The binder covers a surface formed by an N-terminal loop, parts of two helices with an adjoining turn, and the C-terminal end of the target, a transcription regulator TrmB N-terminal domain-containing protein from Collinsella. All structures and outcomes here come from computer prediction, and none from laboratory measurement.

Target sequence: MALPLMKSDIGLTDDQQRVYDLLNAVRPMAVGEILKEVDFSRSKLTKILQQLVSLGVVETSGVARGTKYRRLA

Starting nanobody (VHH): QVQLVESGGGLVQAGASLRLSCAASGSLSTVRILVEGWYRQAPGKQRELVAAIIVGDGSINYADSVKGRFTISRDRAKNMVYLQMNSLKPEDTAVYYCNFVIERSGRIFVSWGQGTQVTVSS

Folding the sequences together gives this model.
Amino acid sequence: MALPLMKSDIGLTDDQQRVYDLLNAVRPMAVGEILKEVDFSRSKLTKILQQLVSLGVVETSGVARGTKYRRLA
Amino acid sequence: QVQLVESGGGLVQAGASLRLSCAASGSLSTVRILVEGWYRQAPGKQRELVAAIIVGDGSINYADSVKGRFTISRDRAKNMVYLQMNSLKPEDTAVYYCNFVIERSGRIFVSWGQGTQVTVSS
Repeated sequence: MALPLMKSDIGLTDDQQRVYDLLNAVRPMAVGEILKEVDFSRSKLTKILQQLVSLGVVETSGVARGTKYRRLA
Repeated sequence: QVQLVESGGGLVQAGASLRLSCAASGSLSTVRILVEGWYRQAPGKQRELVAAIIVGDGSINYADSVKGRFTISRDRAKNMVYLQMNSLKPEDTAVYYCNFVIERSGRIFVSWGQGTQVTVSS
């Protein structure tokens, strides 16, 4: 039996790429700080940030309502 | 395209060790690899980070649940990434995926393998 084909590279969506580019690789950023740089609702921005975390390109830090985000590279 | 293939999963008893391997191939010379990582997904749960190497500075992140038991490493010459899993617990049962975060021409792409099953019996 041949091995299954590997999954292809998945590019970030344009909105995901915009948010990724705004993030700092060294200093974590709060949602309110990021929100100033985009024309998204807080709900949409939070969804994008969670998608970026699940894709492995962003990590979170902080507690509860103080959650901050930084890009991993 | 970058292709990732995991291997080394299996069924083991609690307390055992396993070493997972991730072989990378394809258009590796045309991309900049930013992050090499392992994720896992148990039935009914969301995929979670297990371990990641930030390639640019060499820093390594682990999930709290695996610190002290799992070790991520890489062999740059062979384009391999490994996950050494010691003191396995039933809670570690999941499909394990390796992933690479890569950059090509300023754009970010994520490559995922097909996954390898790890089952830890009590």

Residues are numbered sequentially along each chain, not by an antibody scheme. In the binder's CDR3, Ile108 and Val110 pair backbone to backbone with target Leu12 and Ile10, and Arg107 forms a salt bridge with target Asp14. CDR1 and CDR2 rest against target Leu72 and Ala73. Each design is built on and compared with the template, the best design so far, which is initially this nanobody.

Asn61Asp + Val110Phe is predicted to weaken binding. In the template, Val110 lies against target Leu55, while Asn61 only grazes target Glu59, Arg70 and Leu72. The variant cannot be placed reliably, so crowding by the phenyl ring and repulsion between the new aspartate and target Glu59 are only possibilities.

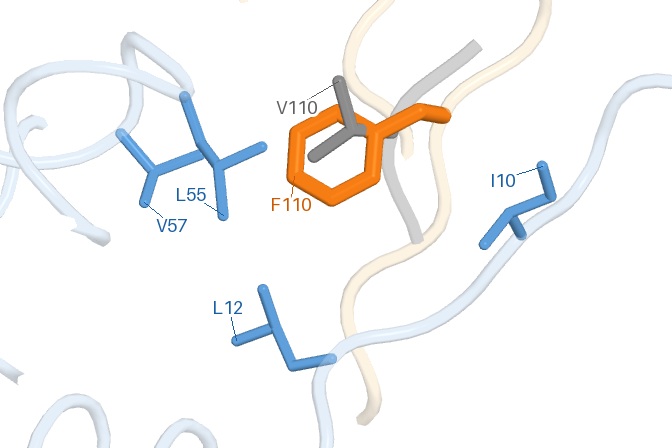
Val110Phe near target Ile10, Leu55 and Val57, with the old side chain gray, the new one orange and target residues blue. The close-ups each come from a single predicted structure, whose polar contacts are dashed; the text counts only contacts that most of the models share.

With Val101Thr + Arg107Lys, predicted binding is weaker, and no dependable pose emerges. Threonine brings a hydroxyl to a nonpolar contact with target Val57, and lysine may not reproduce arginine's dual hold on target Asp14 and the Leu12 backbone.

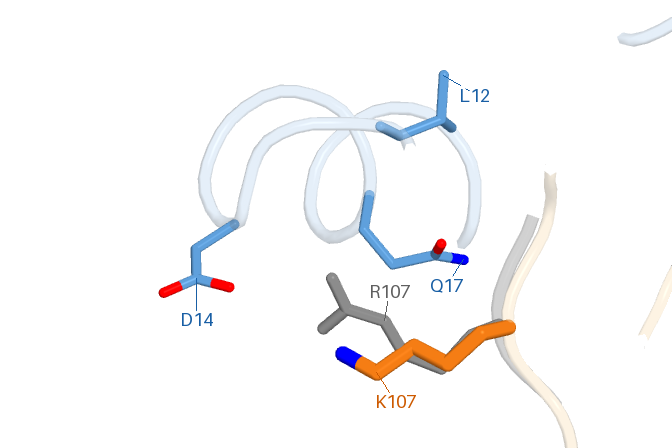
Arg107Lys beside target Leu12, Asp14 and Gln17.

Val35Arg + Phe109Tyr is predicted to improve binding greatly and becomes the template. Arg35 keeps valine's contact with target Leu72 and extends to Gly56, while Tyr109 stays over target Ile10 and Gly11, with less contact at Asp9. Binder Val101 also gains target Leu72, and binder Ile108 gains target Val57. Arginine's longer reach plausibly helps, but the two changes are not separated.

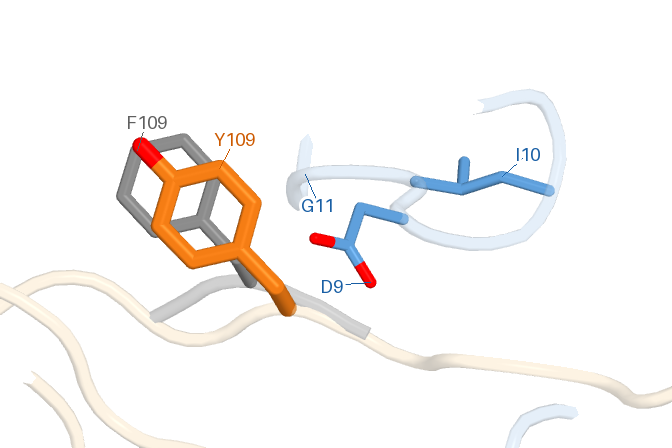
Phe109Tyr over target Asp9, Ile10 and Gly11.

Ile102Leu + Ile108Trp is far less likely to bind, by the model. Ile102 has only a glancing contact with target Asp9, whereas Ile108 nestles among target Leu12, Tyr20 and Val57. An indole may be too large to fit there while preserving the backbone pairing, though there is no reliable structure to confirm this.

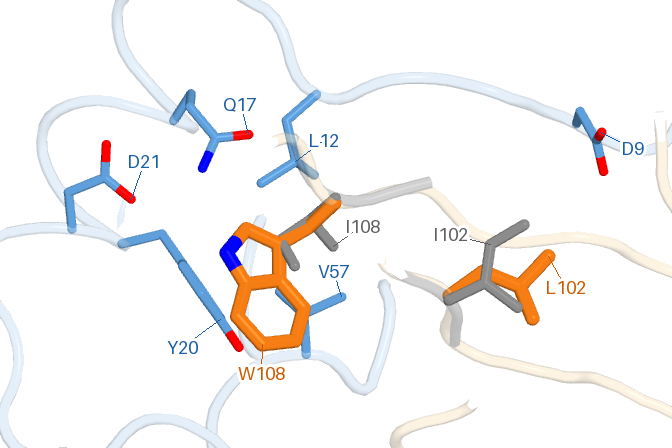
Ile102Leu + Ile108Trp laid onto the template's pose, near target Asp9, Leu12, Gln17, Tyr20 and Val57.

The modelled interface improves with Val101Ile + Ile102Thr, and both changes are carried forward. Ile101, one carbon larger than valine, retains target Val57 and Leu72 and adds Gly56. Thr102 makes no consistent target contact, and binder Ile108 loses target Val57. Fuller nonpolar packing at 101 is a likely explanation, although Thr102 could act through the loop's shape.

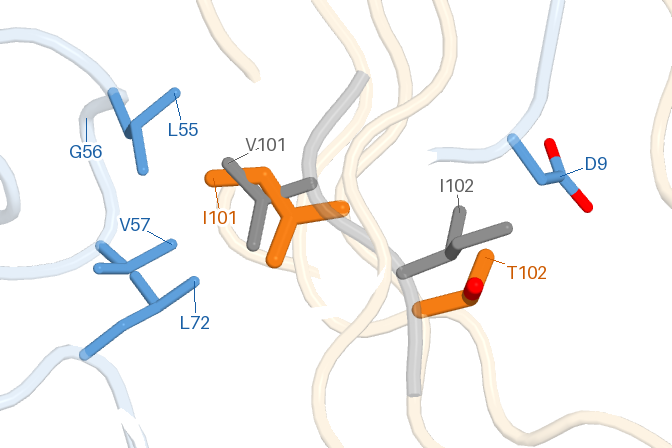
Val101Ile + Ile102Thr with target Asp9, Gly56, Val57 and Leu72.

Arg35Leu + Ile101Val is predicted to impair binding severely. In this template Arg35 hydrogen-bonds to the backbone of target Gly56, which a leucine side chain cannot do, although it still touches target Leu72. Val101 keeps only target Val57, and binder Leu34 and Ile54 both lose target Leu72, suggesting that this whole patch loosens.

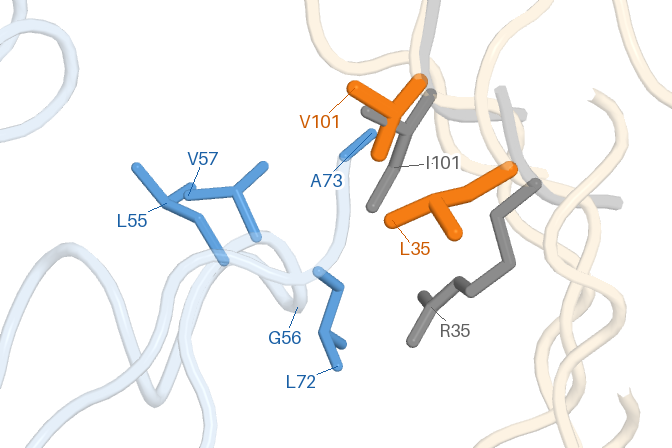
Arg35Leu + Ile101Val around target Gly56, Val57 and Leu72.

Predicted binding is much weaker for Arg35Gln + Ser111Tyr, which has no trustworthy pose. The shorter, neutral glutamine may fail to span target Gly56 and Leu72 as arginine does. Tyrosine also puts a bulky ring where the small Ser111 hydrogen-bonds to target Asp9.

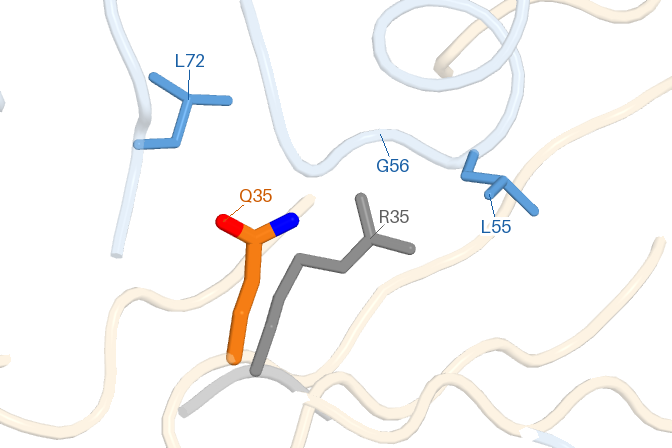
Arg35Gln next to target Leu55, Gly56 and Leu72.

With Leu34Asn + Gly106Thr, the modelled interface deteriorates sharply. Leu34 covers target Leu72 and Ala73, but the polar Asn34 merely brushes Ala73, and binder Ile54 also loses target Leu72. Thr106 preserves glycine's backbone hydrogen bond to target Gln17, so the contacts point toward lost hydrophobic cover, without excluding strain from replacing glycine.

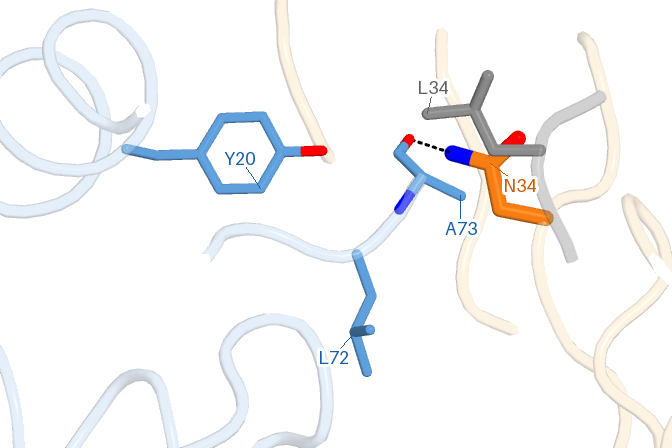
Leu34Asn with target Tyr20, Leu72 and Ala73.

Arg107Leu + Val110Asn is predicted to weaken binding greatly, leaving the binder's placement uncertain. Leucine cannot make arginine's bonds to target Asp14 and the Leu12 backbone, and asparagine sets a polar amide where valine meets target Leu55. Either could account for the loss.

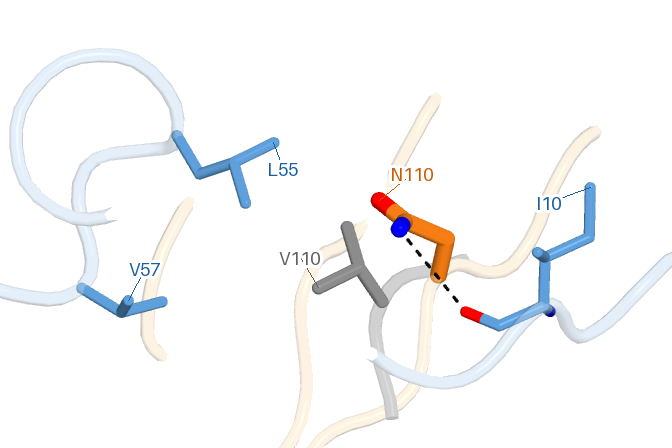
Val110Asn beside target Ile10, Leu55 and Val57.

By the model, Ile54Pro + Ile108Leu is much less likely to bind. Leu108 keeps isoleucine's contacts and adds target Val57, but Pro54 nearly lets go of target Leu72, which binder Leu34 and Arg35 also lose. New polar links to target Ser54 and Arg70 appear not to compensate. Proline may distort CDR2 and unsettle its neighbours.

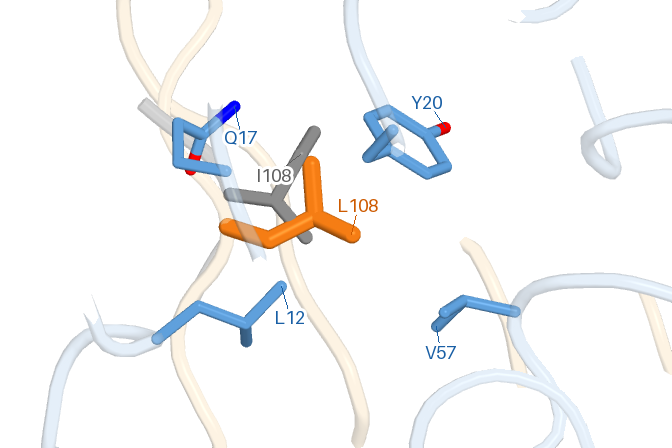
Ile108Leu among target Leu12, Gln17, Tyr20 and Val57.

Ser105Arg + Val110Thr is predicted to strengthen binding and becomes the template. Neither residue at 105 touches the target consistently. Thr110 keeps valine's contacts, adds target Val57 and hydrogen-bonds to the backbone of target Leu55, suggesting that a valine-like shape with a hydroxyl suits this site. Binder Arg47, Ile101 and Ile108 gain contacts with target Val53, Ala73 and Gln17, respectively, while some packing against target Leu72 and Gly56 is lost.

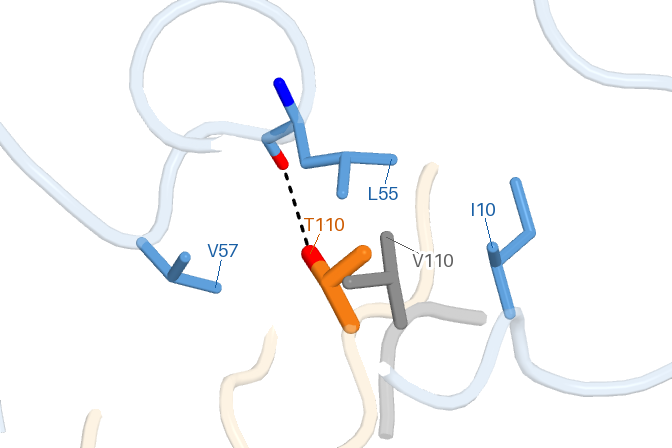
Val110Thr against target Ile10, Leu55 and Val57.

Gly106Asp + Arg107Leu makes predicted binding far weaker. Leu107 leans on target Gln17 but gives up the salt bridge to Asp14 and the hydrogen bond to Leu12, and binder Thr110 loses its bond to target Leu55. Asp106 sits close to target Asp21, so removing a positive charge and adding a negative one probably suits this acidic stretch poorly.

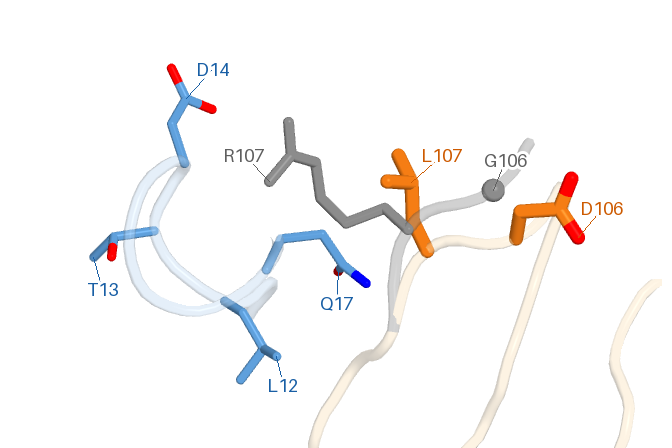
Gly106Asp + Arg107Leu along target Leu12, Thr13, Asp14 and Gln17.

The modelled interface deteriorates with Ile54Asn + Thr110Val. Asn54, like isoleucine in this template, only skims the target. Valine removes the hydrogen bond to target Leu55 and the contact with Val57, and the binder shifts, losing contacts with target Val53 and Ala73. This supports a role for the threonine hydroxyl without isolating it.

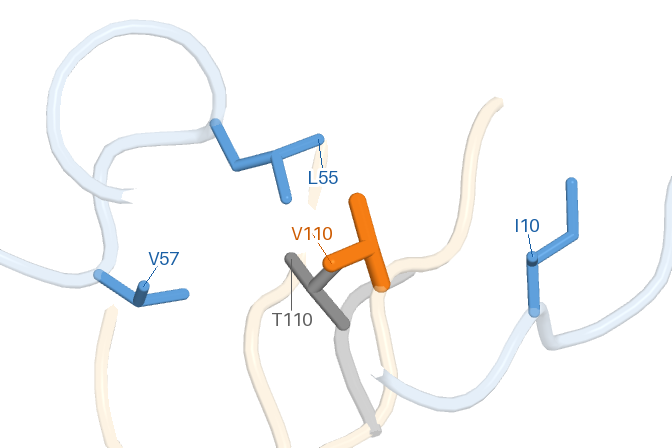
Thr110Val near target Ile10, Leu55 and Val57.

Arg35Leu + Thr110Ile is predicted to impair binding substantially. Leu35 still meets target Leu72 and Ile110 still meets target Leu55, but threonine's side-chain hydrogen bond and its contact with target Val57 disappear. Binder Ile101 trades target Leu72 and Ala73 for Gly56. Added hydrophobicity seems a poor substitute for the polar groups removed.

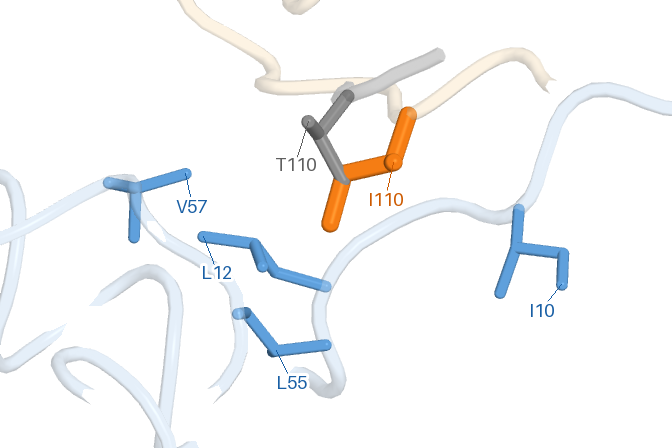
Thr110Ile with target Ile10, Leu12, Leu55 and Val57.

For Arg35Lys + Ser111Arg, predicted binding is much weaker. Both new residues gain contacts: Lys35 hydrogen-bonds to the backbone of target Gly56, and Arg111 forms a salt bridge with target Asp9, which serine hardly reaches here. However, binder Val2, Arg47 and Ile101 lose their links to target Asp9, Val53 and Ala73, respectively, and these losses may outweigh the gains.

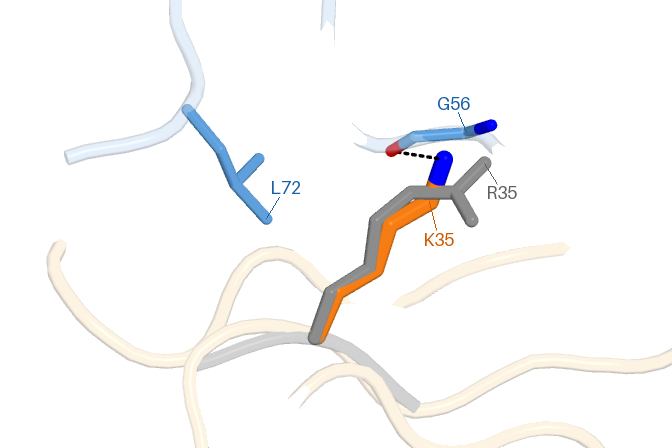
Arg35Lys by target Gly56 and Leu72, with the template laid onto the new pose.

Leu34Pro + Thr102Ala is far less likely to bind, according to the model. The contacts do not explain this, since binder position 34 still touches target Ala73 and position 102 still has no stable partner. An effect on loop conformation is possible.

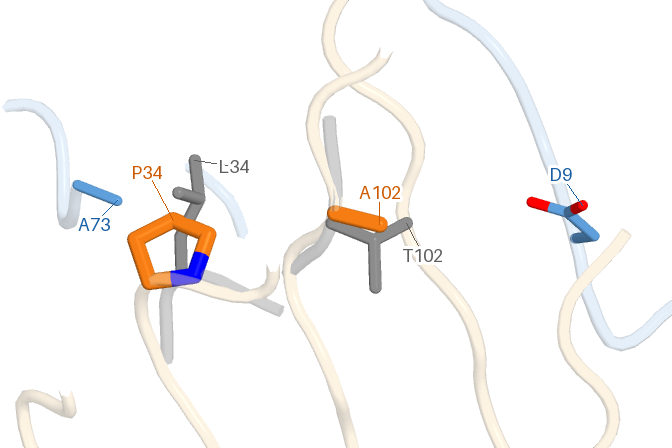
Leu34Pro + Thr102Ala with target Asp9 and Ala73.

The modelled interface deteriorates markedly with Arg107Tyr + Thr110Ser, and the binder moves. Tyr107 only grazes target Gln17, forfeiting arginine's bonds to target Asp14 and Leu12. Ser110 keeps the backbone pairing but loses target Leu55 and Val57, which suggests that a hydroxyl here also needs threonine's methyl group.

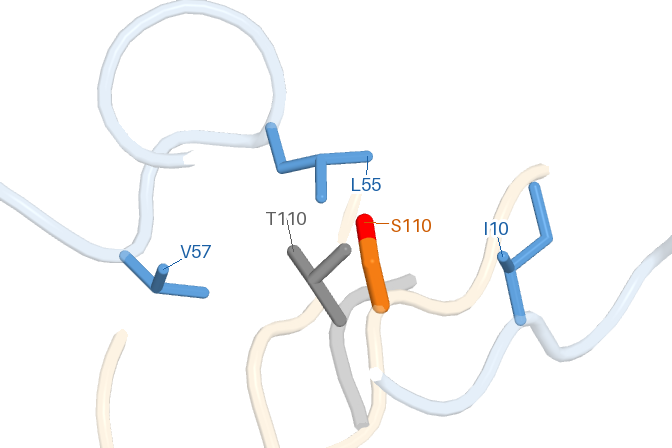
Thr110Ser beside target Ile10, Leu55 and Val57.

Tyr109Asp + Thr110Ile is predicted to weaken binding greatly. The template's Tyr109 lies across target Asp9, Ile10 and Gly11, whereas aspartate scarcely reaches this loop and may be repelled by Asp9. Ile110 again lacks the hydrogen bond to target Leu55, and in the shifted pose binder Val2 and Arg47 lose hydrogen bonds too.

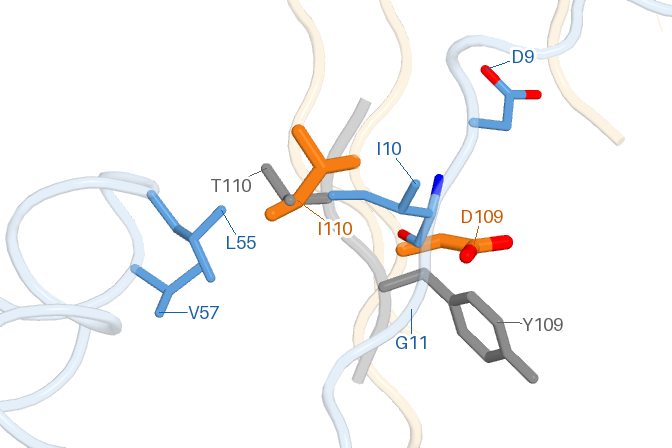
Tyr109Asp + Thr110Ile near target Asp9, Ile10, Gly11, Leu55 and Val57.

The best design overall carries Val35Arg + Val101Ile + Ile102Thr + Ser105Arg + Phe109Tyr + Val110Thr. Its interface is modelled with confidence, and its predicted binding is far stronger than that of the starting nanobody.

Final sequence: QVQLVESGGGLVQAGASLRLSCAASGSLSTVRILREGWYRQAPGKQRELVAAIIVGDGSINYADSVKGRFTISRDRAKNMVYLQMNSLKPEDTAVYYCNFITERRGRIYTSWGQGTQVTVSS

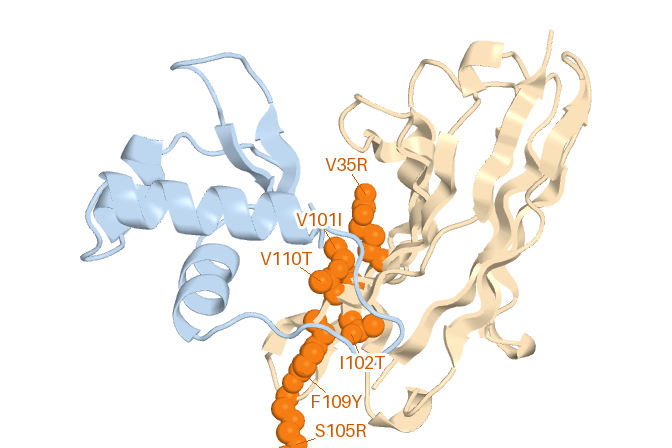
The final complex, with the target pale blue, the binder pale orange and side chains that differ from the start as orange spheres.

The predictions favor a binder whose CDR3 pairs with the backbone of target Ile10 and Leu12. Along that stretch they favor arginine at 107 for target Asp14, an aliphatic residue such as isoleucine at 108 for target Leu12 and Tyr20, an aromatic ring at 109 over target Ile10 and Gly11, and threonine at 110 to both touch and hydrogen-bond to target Leu55. At the second patch, around target Gly56, Val57, Leu72 and Ala73, they favor binder Leu34, Arg35 and Ile101. Binder Thr102 and Arg105 accompany improvements but have no clear interface role.

Because the changes come in pairs, these individual preferences are inferences. The predictions disfavor designs that replace binder Arg35 or Arg107, add substantial bulk at 108, 110 or 111, put proline at 34 or 54, or bring aspartate near the target's acidic residues. They also suggest that a new salt bridge is worth little if established contacts are lost elsewhere.